# Fitting a nanobody to a Burkholderiaceae cupin

A tryptophan, with its broad indole ring, stands out in a loop near the C-terminus of the target, a cupin type-2 domain-containing protein from Burkholderiaceae. The binder is a 125-residue nanobody. All structures and binding effects here are computational predictions, not experimental results.

Target sequence: MLIQWDDLPQGSAPRPGMSRKTVCGEQMSAMWVETSPATVFDGRLHHHPHEQMLLVIDGTVSVQIEDDVVHAEPGQLVYFRPMSRHAVVGVGPQGARYYELSAPARIDQLPGWVAGSALRY

Starting nanobody: QVQLQESGGGLVQAGGSLRLSCAASGRTFRIIAMGWFRQAPGKEREFVATILRYSGISYYTDSVKGRFTISRDNAKNTVYLQMNSLKPDDTAVYYCAALATFDYETGTFSQKFYWGQGTQVTVSS

Numbering is sequential along each chain, not by an antibody scheme. The tryptophan is target Trp113, initially surrounded by binder Phe37, Thr50, Ala97, Leu99 and Phe113. Each variant is made from and compared with the current lead, beginning with the starting nanobody.

## 1. L52V and Y59F

What happens when L52V and Y59F trim two CDR2 side chains?

Result: The pair is predicted to be neutral and is not kept. Binder Leu52 and Tyr59 both touch target Ile107, and Tyr59 also reaches target Ala118. Neither replacement holds a steady contact, suggesting that this packing contributes little at this stage.

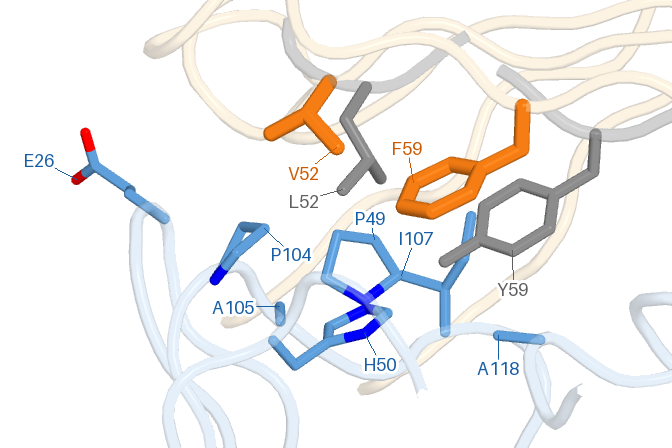
Y59F and L52V near target Ile107 and Ala118, with old side chains gray, new ones orange and target residues blue. Throughout, dashed lines are the polar contacts of just the one model drawn; the text counts only contacts that most of the models share.

## 2. S55I and T101Q

How do S55I in CDR2 and T101Q in CDR3 fare?

Result: Predicted affinity decreases, and the lead stands. Binder Ser55 lies against target Pro104, while binder Thr101 hydrogen-bonds to the target's Cys24 backbone. Longer glutamine may not reproduce that bond, but the variant cannot be placed reliably, leaving the cause open.

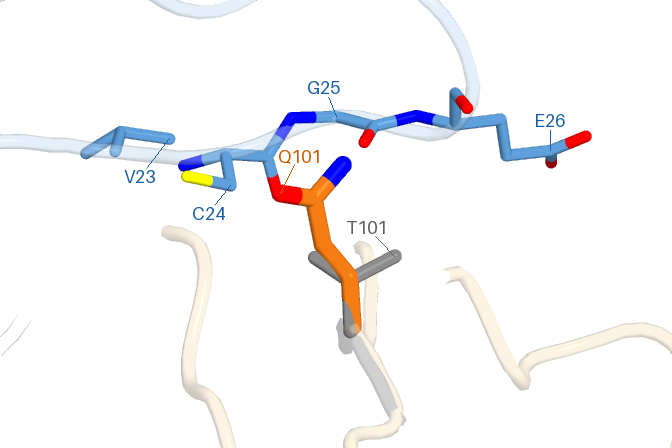
T101Q, overlaid on the earlier design's pose, near target Cys24 and Gly25.

## 3. A98F, Y104P and F113W

What follows from A98F, Y104P and F113W, all in CDR3?

Result: The variant is predicted to bind more weakly and is dropped. In the lead, binder Ala98 grazes target Trp113, binder Tyr104 grazes target Glu26, and binder Phe113 covers target Gly112 and Trp113. Larger rings could crowd the site and proline could distort CDR3, though no dependable model shows either.

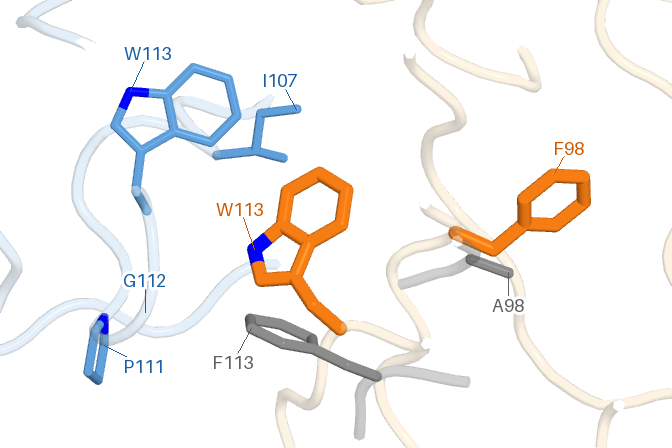
F113W and A98F near target Gly112 and Trp113.

## 4. I32H and A33V

What do I32H and A33V do in CDR1?

Result: They are computed to be unfavorable and are discarded. Binder Ile32 rests against target Glu26, and binder Ala33 just reaches target Ile107 and Trp113. An imidazole or a branched valine may fit poorly here, but the variant's placement is uncertain.

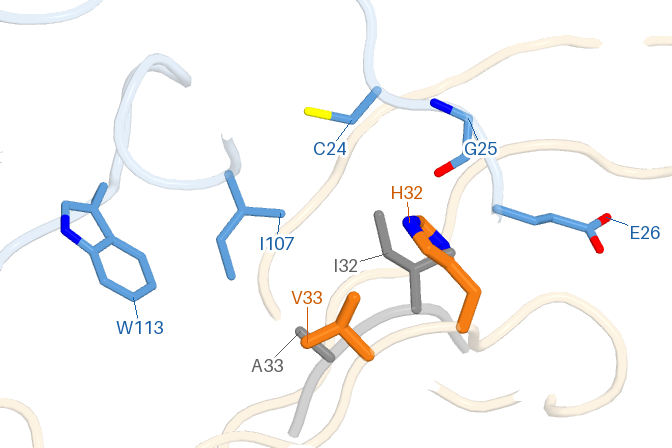
I32H and A33V near target Glu26, Ile107 and Trp113.

## 5. S55V and F113M

How does S55V combine with F113M?

Result: The combination is predicted to weaken binding, so the lead stays. It adds branching beside target Pro104 and replaces the ring against target Gly112 and Trp113 with a flexible chain. Without a trustworthy binding geometry, neither change can be singled out.

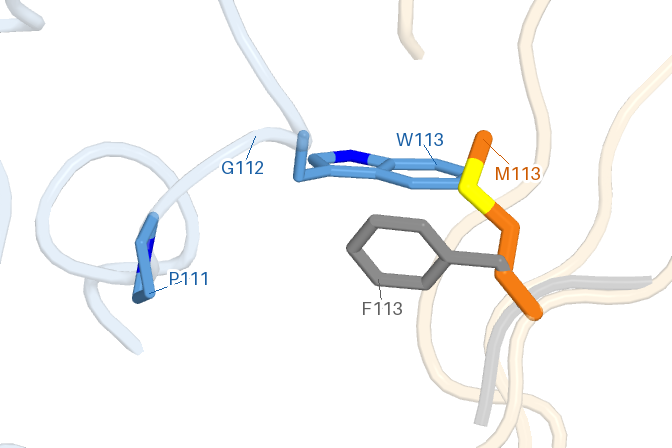
F113M, overlaid on the earlier design's pose, near target Gly112 and Trp113.

## 6. I32F and F113V

What if I32F adds a ring while F113V removes one?

Result: This is predicted to be deleterious and is set aside. Phenylalanine brings bulk beside target Glu26, and valine offers target Trp113 less surface. Either could matter, as the new contacts cannot be modelled confidently.

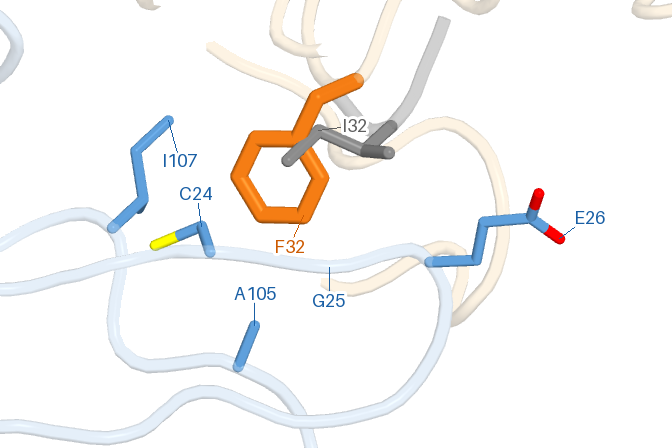
I32F near target Cys24, Gly25 and Glu26.

## 7. Y54K and I57F

How does CDR2 respond to Y54K and I57F?

Result: Predicted affinity increases, and the variant becomes the current lead. Binder Lys54 gives up tyrosine's hydrogen bond to target Glu26 but keeps touching it, now with a complementary charge. Binder Phe57 meets target Pro49 and Pro104, as isoleucine does, with a flat face suited to proline rings. The nanobody also shifts, letting its Arg30 form a salt bridge with target Glu26. Any of these could contribute.

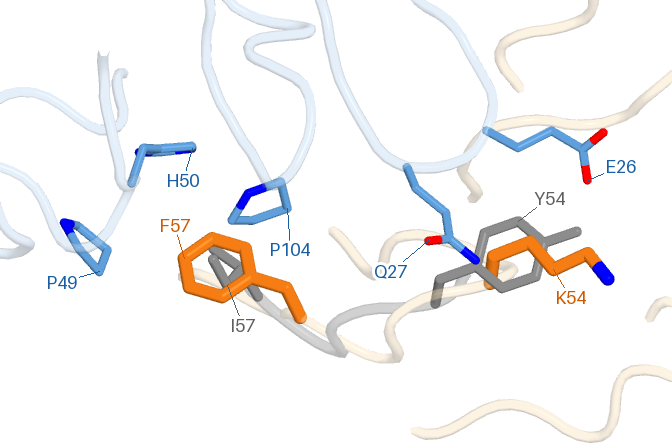
I57F and Y54K near target Glu26, Gln27, Pro49 and Pro104.

## 8. L52V and F113L

What is the effect of L52V with F113L?

Result: The pair is predicted to weaken binding and is not adopted. Binder Val52 keeps target Ile107 but loses Pro104. Binder Leu113 keeps target Trp113 but loses Leu110 and Gly112. Reduced coverage of this loop is a plausible cause, since L52V appears tolerated in variant 1, albeit in another background.

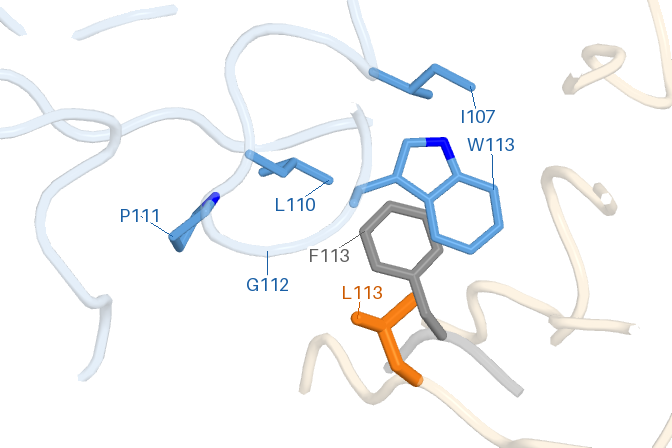
F113L near target Leu110, Gly112 and Trp113.

## 9. S55K and Y59W

What comes of enlarging CDR2 with S55K and Y59W?

Result: Predicted affinity is essentially unchanged, and the lead remains. Binder Lys55 reaches target Gln27, whereas serine only brushes target Pro104. Binder Trp59 turns glancing contacts with target Ile107, Asp108 and Ala118 into firmer packing and adds target Trp113. More contact need not mean tighter predicted binding.

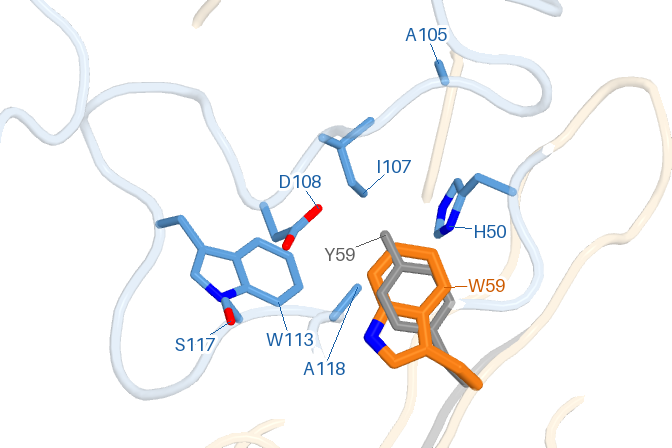
Y59W near target Ile107, Asp108, Trp113 and Ala118.

## 10. F57V and T101M

How do F57V and T101M compare with the current lead?

Result: They are computed to be unfavorable and are left behind. Binder Val57 retains target Pro104 but loses Pro49, consistent with a larger side chain being needed to span both. Binder Met101 trades slight contact with target Cys24 for slight contact with Glu26. The salt bridge from binder Arg30 also disappears, so the cause may be shared.

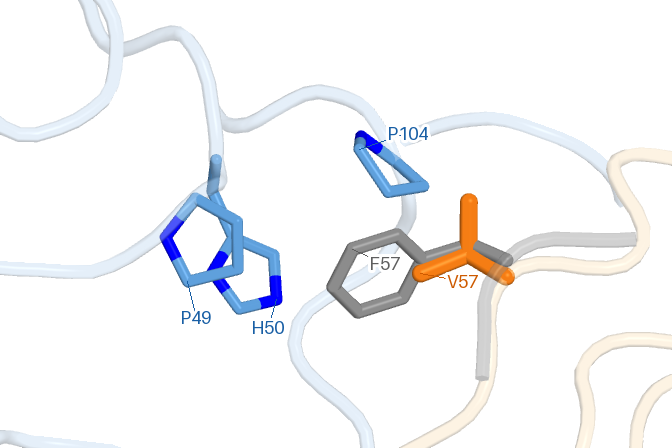
F57V near target Pro49, His50 and Pro104.

## 11. L52I and D103N

What difference do L52I and D103N make?

Result: They are predicted to be neutral and are not carried forward. Binder Ile52 keeps target Ile107 while losing Pro104. Position 103 in CDR3 has no lasting contact as aspartate or asparagine, which may explain why removing its charge matters little.

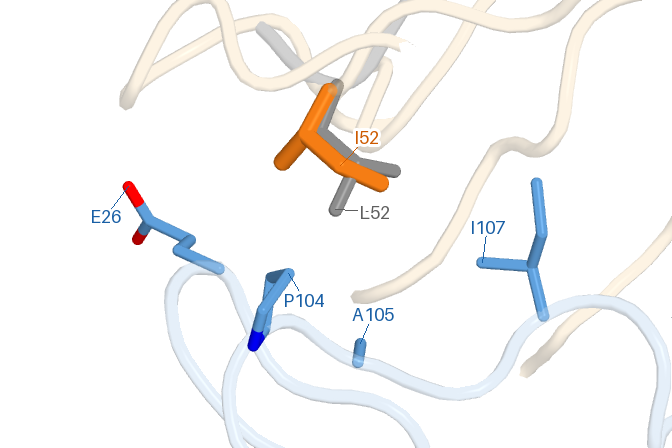
L52I near target Pro104 and Ile107.

## 12. R30S and F109Y

What happens with R30S in CDR1 and F109Y in CDR3?

Result: The variant is predicted to bind more tightly and takes over as the current lead. Binder Tyr109 keeps phenylalanine's contacts with target Ile3 and Val23, exchanges Met1 for Leu8, and hydrogen-bonds to the target's Cys24 backbone. A ring with a polar tip suits this hydrophobic patch beside a strand, and likely helps. Binder Ser30 loses the salt bridge to target Glu26, but binder Lys54 now forms one.

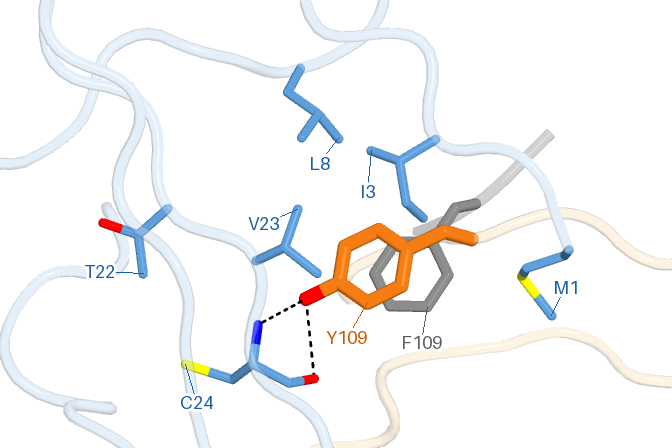
F109Y near target Ile3, Leu8, Val23 and Cys24.

## 13. T50E, S55P and T101L

How does the interface take T50E, S55P and T101L?

Result: Predicted affinity decreases sharply, and the lead holds. Binder Glu50 keeps threonine's contact with target Trp113, adds a hydrogen bond to it and touches target Ile107, but burying a carboxylate there is probably costly. Binder Pro55 loses serine's light contacts and may strain CDR2. Binder Leu101 touches target Cys24 and Gly25 but forfeits the backbone hydrogen bond.

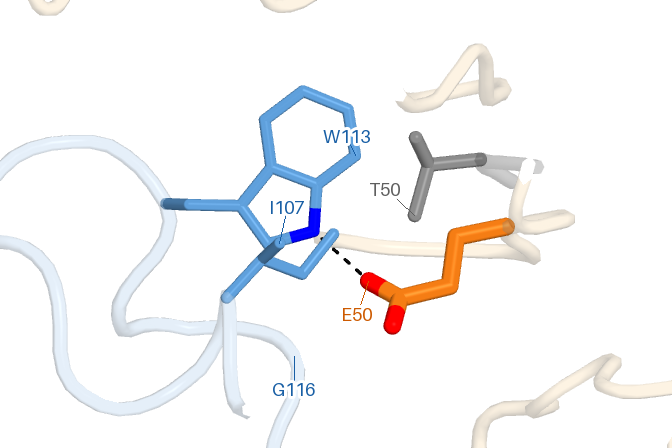
T50E near target Ile107 and Trp113.

## 14. I32R, K54H and T108Y

What do I32R, K54H and T108Y bring?

Result: The variant is predicted to bind far more weakly and is dropped. Binder Arg32 and His54 both touch target Glu26, yet neither forms a salt bridge, so the one from Lys54 goes unreplaced. Isoleucine's contact with target Cys24 is lost too. These losses may outweigh the move at CDR3 position 108, from threonine skimming target Met1 to tyrosine contacting Gln4.

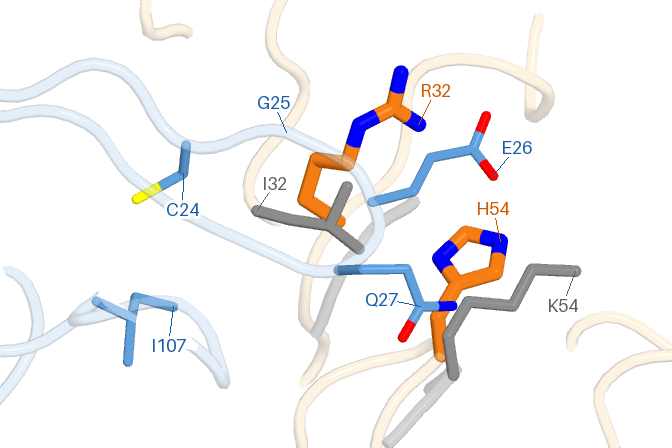
I32R and K54H near target Cys24, Glu26 and Gln27.

## 15. F102Y, E105D and F113K

How does CDR3 fare with F102Y, E105D and F113K?

Result: The set is predicted to be beneficial and gives the new lead. Binder Tyr102 preserves the contact with target Met1, while position 105 has no steady partner before or after. Binder Lys113 lies along target Trp113, as phenylalanine does, and adds a hydrogen bond to the target's Gly112 backbone. Pairing a long hydrocarbon stem with a donor may explain the gain, though F113K is never tested alone.

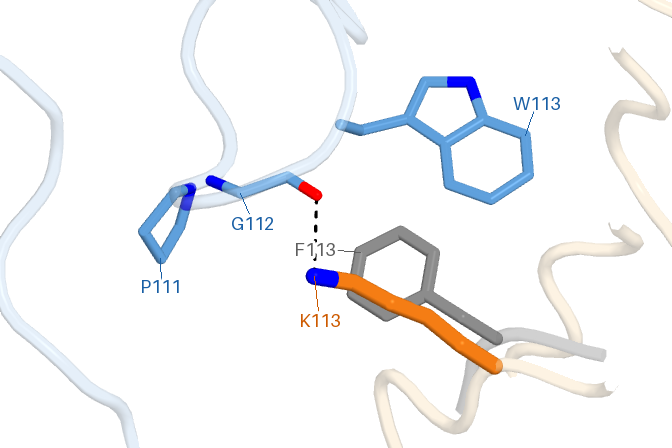
F113K near target Gly112 and Trp113.

## What the target wants

The best design is variant 15, carrying R30S, Y54K, I57F, F102Y, E105D, F109Y and F113K. It is predicted to bind much more tightly than the start, with moderate confidence in the modelled interface.

Final nanobody: QVQLQESGGGLVQAGGSLRLSCAASGRTFSIIAMGWFRQAPGKEREFVATILRKSGFSYYTDSVKGRFTISRDNAKNTVYLQMNSLKPDDTAVYYCAALATYDYDTGTYSQKKYWGQGTQVTVSS

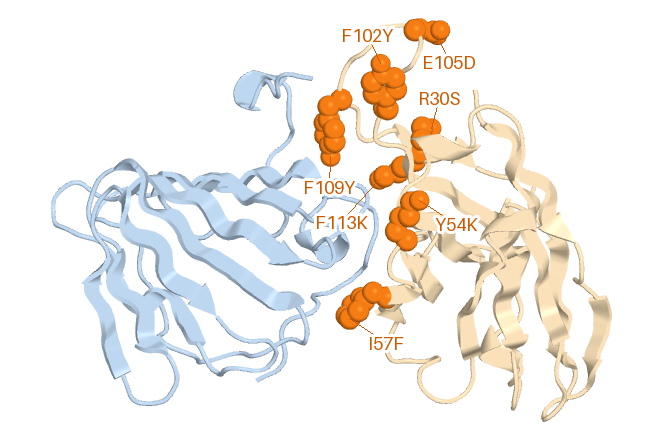
The final complex, with the target pale blue, the binder pale orange and side chains that differ from the start shown as orange spheres.

The predictions favor enclosing target Trp113 with uncharged binder residues at 37, 50, 97 and 99, plus a lysine at 113 that also reaches the target's backbone. Binder Phe47 covers neighboring target Val114 and Ala115. Elsewhere they favor lysine at binder position 54 for target Glu26, an aromatic ring at 57 for target Pro49 and Pro104, and tyrosine at 109 for the hydrophobic patch and backbone around target Val23 and Cys24. Binder positions 52 and 59 appear more tolerant of similar side chains.

The predictions disfavor variants that replace binder Ile32 or Thr101, put an acid at 50, put a β-branched residue or proline at 55, or substitute another hydrophobic residue for phenylalanine at 113. Because changes always come in groups, these preferences remain inferences.